The site on this target, a zinc-ribbon domain-containing protein, poses a problem of mixed chemistry. Its helices set hydrophobic side chains among lysines and asparagines, then give way to acidic residues and loops. A binder has to cover the nonpolar surface while finding partners for charges of both signs.

The target sequence is: MNEIKDKILKALYLLENEKEKFSDEKFLKYCETVKTNIIKAFKERNLTKDEAKPLLNRVNKLLDLSEKKTITYEEDTKICPNCSTKNRANANFCRKCGHSLK

The starting binder, a 120-residue nanobody, is: QVQLQESGGGLVQAGGSLRLSCAASGSDYYIMRMGWYRQAPGKQRELVAHSRRDRRIYYADSVKGRFTISRDNAKNTVYLQMNSLKPEDTAVYYCNALEETLEDGYYDYWGQGTQVTVSS

Computed backbone of the complex, before any changes:
């Protein structure tokens, strides 16, 4: 069995069901840590895409909830000079054509 | 690939109302935010309103009190109720959706736009 997956599942369960045990700041920080671990596990091939995608969706739902006390516009974007596709501000490569955005 | 379909635009007299709808399809990821931008002739596209779930809502100052965004998360659909319309609200209105993917990180998707024309 995948021990990394089991740890992520337990963390998500706690965050989803016992949110009241966290300060807002602590809740946000732990959600961000879990998200980082999901993405890292996928990129290191410890999780398949089919395993990681639903976990990412769950933590992103939690992160969305953690921002209900802060009403801010948070994303930046940049336009690929090669194909005009919109990408996140910190993207290193265009999501569509792979052109460098560094 | 997310596809966004806007509807509800048209011609309306000043002081009138319109309701825009936008449905997202084709996403396997959680759509974190949906919203509306507009672009009038000769101007840059500007943010009108967005919702990061039912309760985290932003409005541009120019539309506060007149426009209301709402979202049906089960249908991945966002609405913009536009009341007390003014000629300066005339623009193409674009639906926007934000998701995060494993491979590419955060990405905004855009609709093709719907024309809103407010006559004097």

Residues are numbered sequentially along each chain, not by an antibody scheme. Nothing here is measured: the structures are predicted, and each effect on binding is a computational judgment of the modelled interface. Each step edits the best design so far and is compared with it, and edited residues always belong to the binder.

Step 1 makes Arg33Ser/Arg52Ile. Arg33 in CDR1 has no steady contact, while Arg52 in CDR2 forms a salt bridge with target Glu67. The pair is expected to hurt badly and is dropped. The variant has no reliable pose. Isoleucine cannot pair with a carboxylate, which may matter, although Arg33 could also have an indirect role.

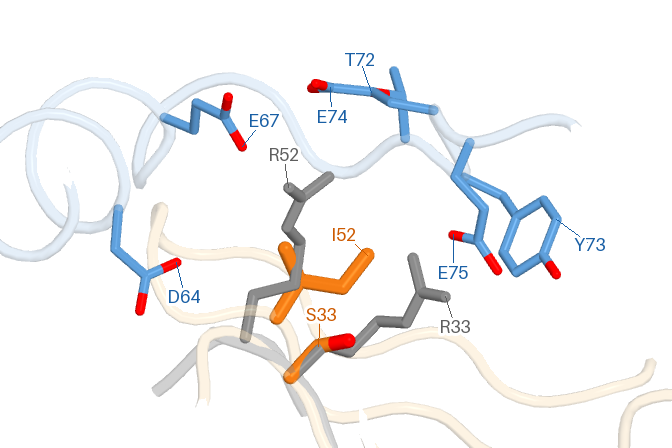
Arg33Ser/Arg52Ile overlaid on the earlier pose near target Asp64, Glu67 and Tyr73, with old side chains gray, new ones orange and target residues blue. The close-ups each come from a single predicted structure, whose polar contacts are dashed; a bond that most other predictions lack is treated as absent in the text.

Step 2, Arg33Gly/Leu102Met, changes the same arginine and a CDR3 leucine that rests against target Phe42, Lys49, Ala52, Lys53 and Leu56. This is expected to hurt greatly, and the starting design stays. No clear binding mode emerges. Flexible methionine may fit the hydrophobic patch less snugly, but losing Arg33 is an equally open explanation.

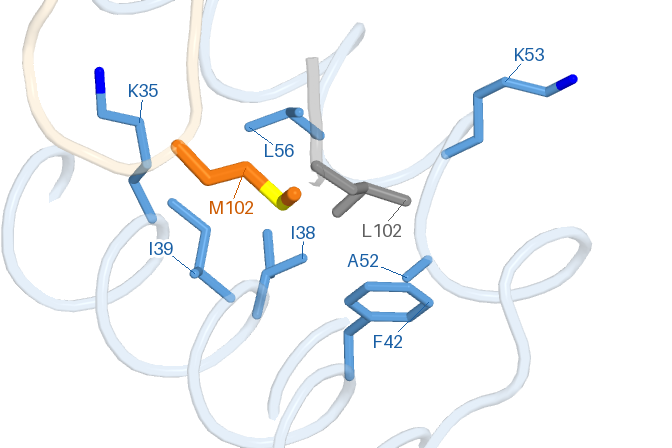
Leu102Met overlaid on the earlier pose, with target Ile39, Phe42 and Leu56.

In step 3, His50Lys/Leu102Trp alters that leucine along with a CDR2 histidine that makes no steady contact. The edits are expected to hurt severely and are discarded. The binder cannot be placed with confidence. Tryptophan may be too bulky for the leucine's space, though the added charge at position 50 could contribute.

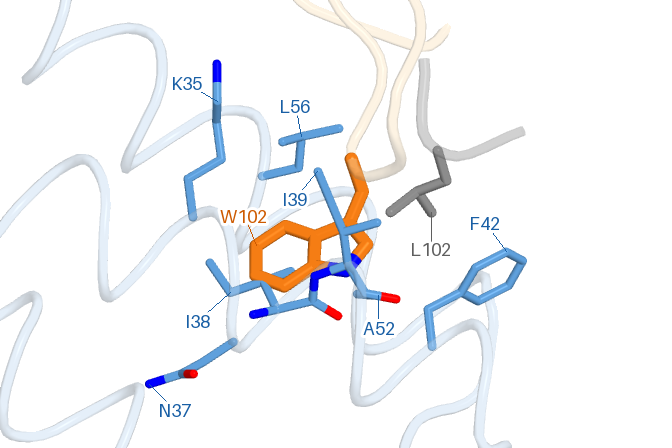
Leu102Trp overlaid on the earlier pose, with target Ile38, Phe42 and Leu56.

Step 4 is Tyr30Glu/Arg52Ser. Besides the Arg52 salt bridge, it involves CDR1 Tyr30, which lies along target Asn57, Asn60, Lys61 and Asp64, hydrogen bonding to Asp64 and, through its backbone, to Asn57. The combination is expected to hurt by a wide margin and is not kept. Its pose is uncertain. Adding a negative charge and removing a positive one both seem ill suited to the acidic Asp64 and Glu67.

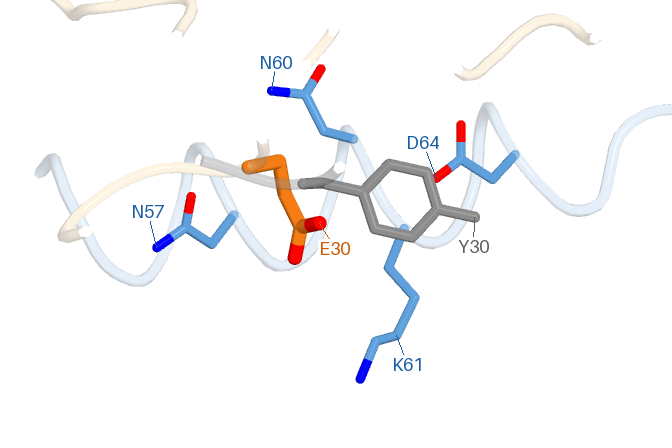
Tyr30Glu beside target Asn57, Asn60, Lys61 and Asp64.

Step 5, Tyr29Gln/Tyr30His, replaces Tyr30 and its neighbor Tyr29, which leans on target Lys53 and Leu56. These edits are expected to hurt heavily and are set aside. No dependable pose results, perhaps because smaller, more polar side chains cover less of the helix than the tyrosine rings do.

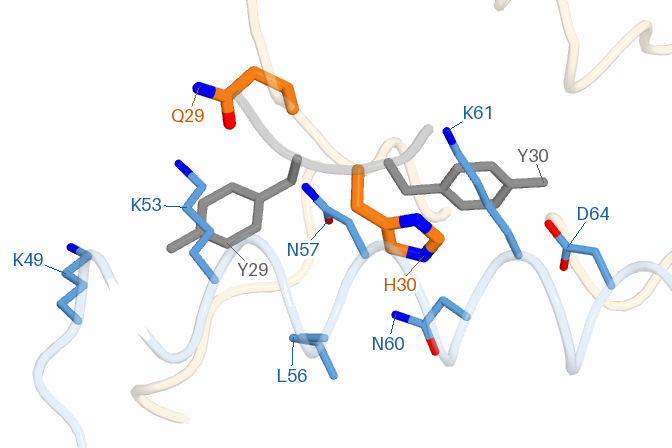
Tyr29Gln/Tyr30His with target Lys53, Leu56, Asn57 and Asp64.

Step 6 tries Tyr29Val/Arg56Lys. Tyr29 covers the helix as before, while CDR2 Arg56 touches target Glu67 and hydrogen bonds to the backbone of Asp64 and Leu65. The change is expected to hurt a great deal, so it is dropped. The complex is poorly defined. Valine lacks the ring's reach, and lysine keeps the charge without arginine's spread of hydrogen bond donors; either could be responsible.

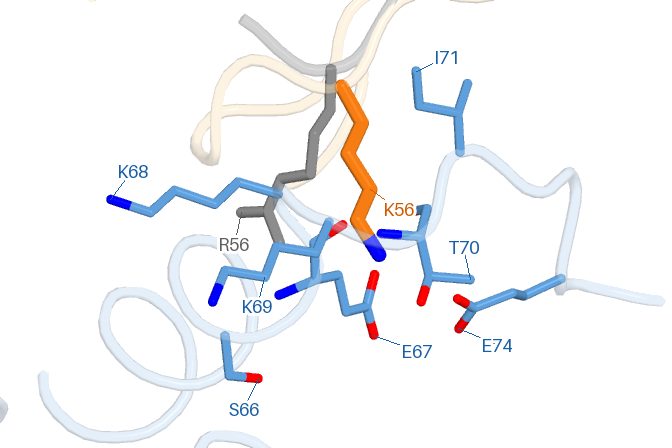
Arg56Lys overlaid on the earlier pose, near target Ser66, Glu67 and Lys69.

Step 7, His50Phe/Tyr109Trp, edits a CDR2 and a CDR3 residue, neither in steady contact with the target. It is expected to hurt, and the starting design remains the best design so far. The pose is again unreliable, which the contacts do not explain.

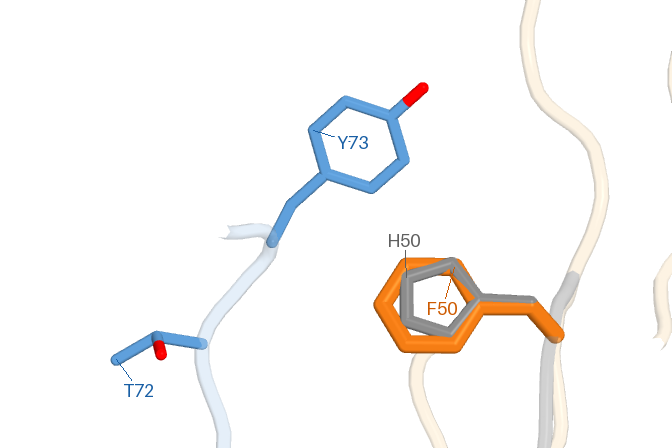
His50Phe overlaid on the earlier pose, near target Thr72 and Tyr73.

Step 8 makes Asp54Ser/Gly105Pro, in CDR2 and CDR3 respectively, where neither old residue holds a steady contact. The pair is expected to help and is carried forward. The pose shifts, and Ser54 settles against target Asp64 and Leu65, hydrogen bonding to both the side chain and backbone of Asp64. Binder Met32 now reaches Asp64 too. A small neutral hydroxyl plausibly approaches this carboxylate where aspartate would be repelled. Pro105 has no steady contact but may stiffen its loop, so the credit cannot be divided.

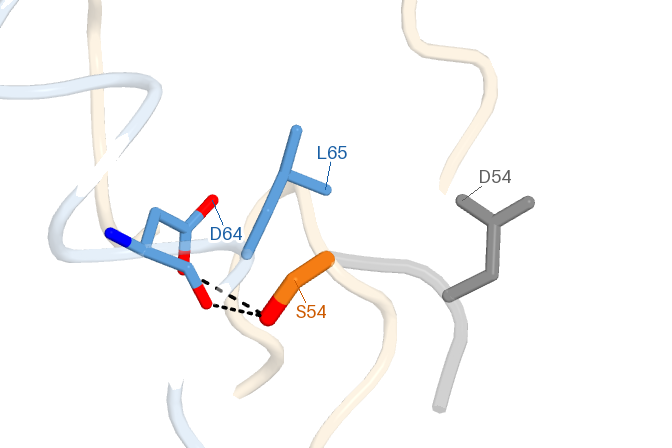
Asp54Ser beside target Asp64 and Leu65, with the old binder overlaid on the new pose.

Step 9 is Met32Phe/Asp104Glu. CDR1 Met32 touches target Asp64, and CDR3 Asp104 touches nothing consistently. This is expected to help greatly, and the variant becomes the best design so far. Phe32 spans target Asp64, Lys69 and Ile71, while Glu104 makes no steady contact. Elsewhere, binder Arg52 gains a hydrogen bond to the target's Ser66 backbone, and binder Tyr37 and Glu100 pack against target Gly98 and Lys35, respectively. Ser54 loses target Leu65, and binder Tyr106 loses target Arg88. The ring's broader nonpolar coverage is the likeliest reason for the gain, though it is not tested alone.

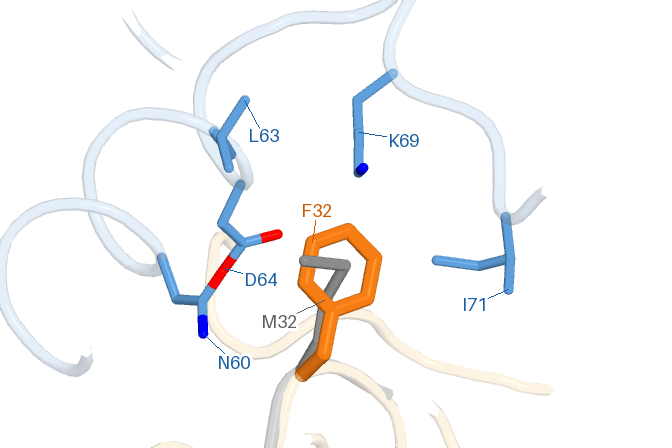
Met32Phe with target Asp64, Lys69 and Ile71, the old binder overlaid on the new pose.

Step 10, Tyr29Ile/Leu102Ile, changes two residues that both rest on target Lys53 and Leu56. It is expected to hurt sharply and is not retained. No convincing pose remains. Both replacements are hydrophobic, which suggests that shape also matters at one or both positions: isoleucine branches closer to the backbone than either original.

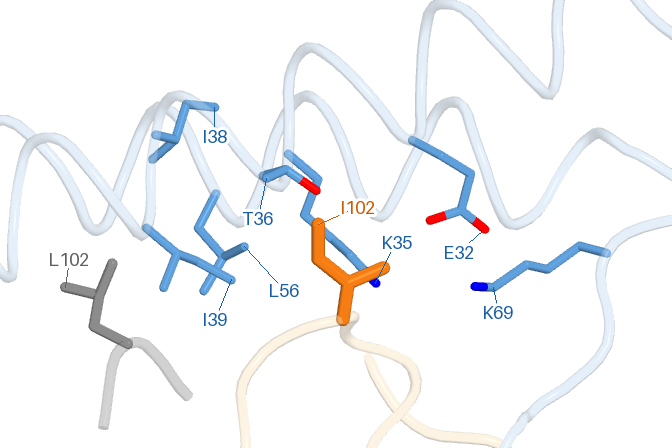
Leu102Ile overlaid on the earlier pose, with target Ile38, Ile39 and Leu56.

Step 11 introduces Ile57Thr/Tyr107Glu. CDR2 Ile57 has no steady contact, and CDR3 Tyr107 lies against target Arg88. The edits are expected to help, and both are kept. Thr57 stays clear of the target, and Glu107 only grazes target Arg95. Binder Glu100 gains a hydrogen bond to target Asn60, while framework Tyr37 and Gln44 lose contacts with target Arg95, Gly98 and His99. A negative charge near two arginines may be favorable, but the contacts give no clear explanation.

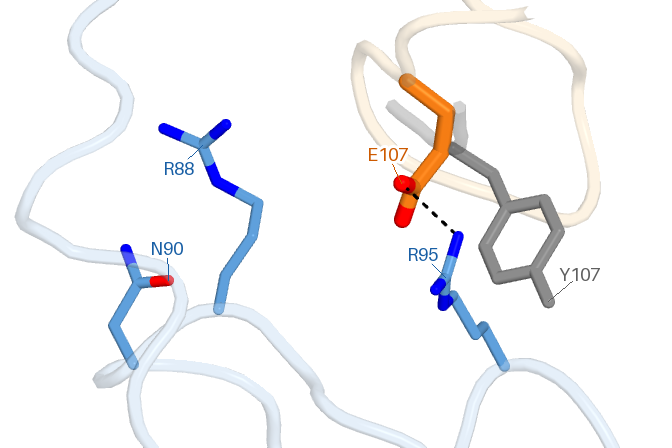
Tyr107Glu near target Arg88, Asn90 and Arg95.

Step 12 is Phe32Tyr/Ser54Leu. Phe32 covers target Asp64, Lys69 and Ile71, and Ser54 hydrogen bonds to Asp64. The pair is expected to hurt substantially and is dropped. The pose moves: Tyr32 keeps Asp64 and Ile71 but loses Lys69, and Leu54 packs against Asp64 and Leu65 without hydrogen bonds. Binder Arg52 no longer packs on Asp64, and hydrogen bonds from binder Glu100 to target Asn60 and from binder Asp108 to target Tyr73 disappear. Leaving Asp64 with fewer polar partners is a plausible cost, as is accommodating the new hydroxyl at position 32.

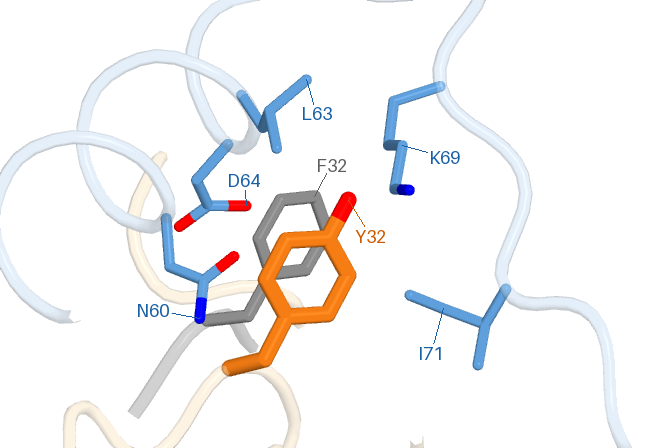
Phe32Tyr among target Leu63, Asp64, Lys69 and Ile71.

Step 13, Thr101Ser/Asp108Leu, falls within CDR3, where Thr101 brushes target Leu56 and Asp108 hydrogen bonds to target Tyr73. It is expected to hurt, so the best design so far stands. Ser101 still brushes Leu56, while Leu108 only skims target Tyr73 and Lys86. Binder Tyr106 gains packing on Tyr73, but the hydrogen bonds from Arg52 to target Ser66 and from Glu100 to target Asn60 are lost. The new packing apparently does not repay the lost polar contacts.

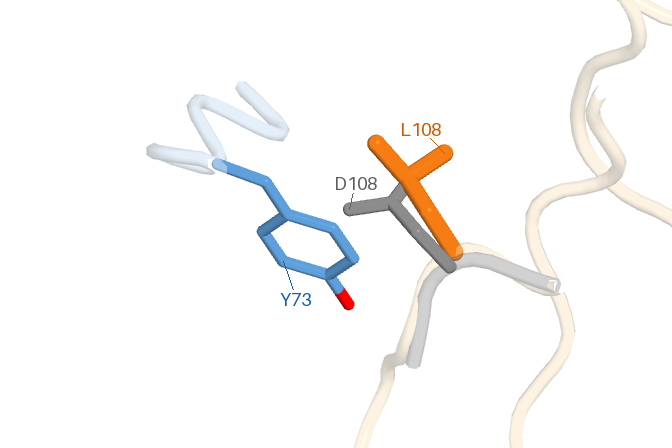
Asp108Leu beside target Tyr73, with the old binder overlaid on the new pose.

Step 14 makes Asp28Ala/Ser54Asp. CDR1 Asp28 forms a salt bridge with target Lys53 and a backbone hydrogen bond to Asn57, while Ser54 engages Asp64. These edits are expected to hurt badly and are discarded. The pose becomes uncertain. Alanine cannot form the salt bridge, and Asp54 may repel Asp64, although the starting design docks with aspartate at that position.

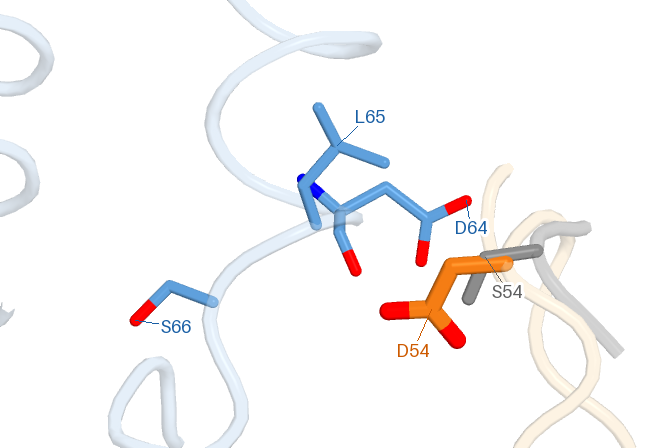
Ser54Asp overlaid on the earlier pose, with target Asp64, Leu65 and Ser66.

In step 15, Arg56Phe/Thr101Tyr replaces an arginine that now pairs with target Glu67 and bonds to the Asp64 backbone, and the threonine that brushes Leu56. The variant is expected to hurt severely and is not kept. It has no trustworthy pose. Phenylalanine supplies neither arginine's charge nor its donors, and a tyrosine at 101 may crowd the helix.

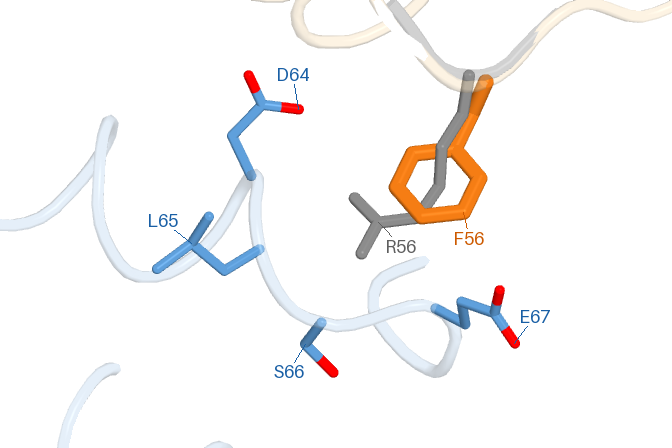
Arg56Phe overlaid on the earlier pose, with target Asp64, Leu65 and Glu67.

Step 16, Tyr29Pro/Phe32Tyr, changes the ring on target Lys53 and Leu56 and the ring on Asp64, Lys69 and Ile71. It is expected to hurt greatly and is dropped. No settled pose is found. Proline removes an aromatic surface and may distort CDR1, while Tyr32 appears in a second unfavorable pair without being isolated.

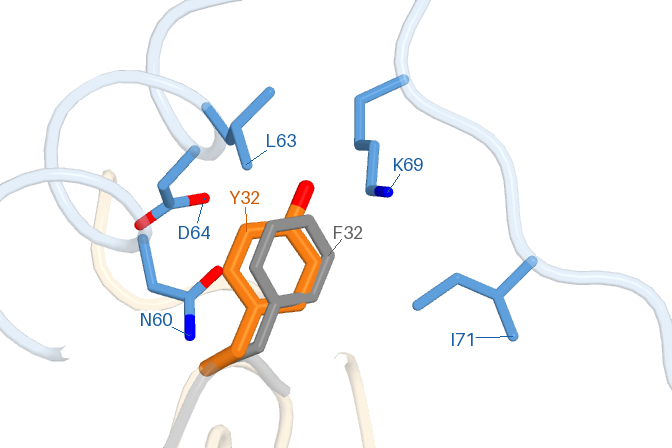
Phe32Tyr overlaid on the earlier pose, among target Asp64, Lys69 and Ile71.

The best design overall comes from step 11 and carries Met32Phe/Asp54Ser/Ile57Thr/Asp104Glu/Gly105Pro/Tyr107Glu. Its interface is confidently modelled, and it is predicted to bind far better than the start.

Its sequence is: QVQLQESGGGLVQAGGSLRLSCAASGSDYYIFRMGWYRQAPGKQRELVAHSRRSRRTYYADSVKGRFTISRDNAKNTVYLQMNSLKPEDTAVYYCNALEETLEEPYEDYWGQGTQVTVSS

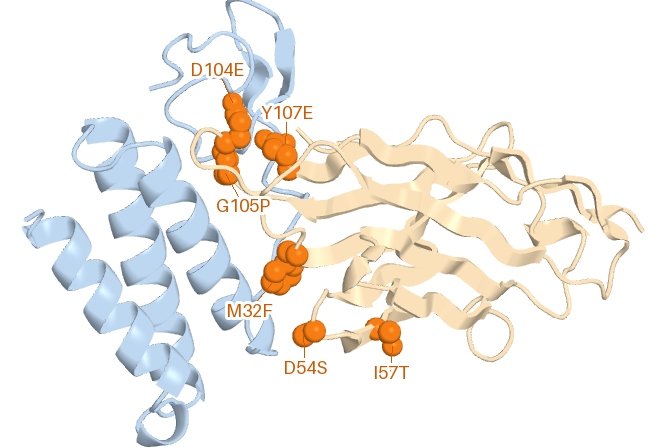
The whole final complex, with the target pale blue, the binder pale orange and side chains that differ from the start as orange spheres.

Because all edits come in pairs, the preferences at single positions are inferences. On the target's helices, the predictions favor binder Leu102 against Phe42, Ala52 and Leu56, with Tyr29 covering Lys53 and Leu56 and Tyr30 running from Asn57 to Asp64. Acidic binder residues meet the surrounding lysines: Asp28 with Lys53, Glu100 with Lys35 and Glu103 with Lys49. Around target Asp64 and Glu67, the predictions favor hydrogen bond donors, namely small, neutral Ser54 and positively charged Arg52 and Arg56. Beside them, Phe32 provides a nonpolar ring reaching target Lys69 and Ile71, and further along, Asp108 and framework Tyr37 hydrogen bond to target Tyr73.

The predictions argue against giving up the tyrosines at 29 and 30 or the arginines at 52 and 56, reshaping Leu102 even conservatively, placing acidic or bulky side chains at 54, adding a hydroxyl to Phe32, or making Asp28 or Asp108 nonpolar. Binder Arg33 and His50 also deserve caution: neither holds a steady contact, yet every variant that changes one is expected to hurt.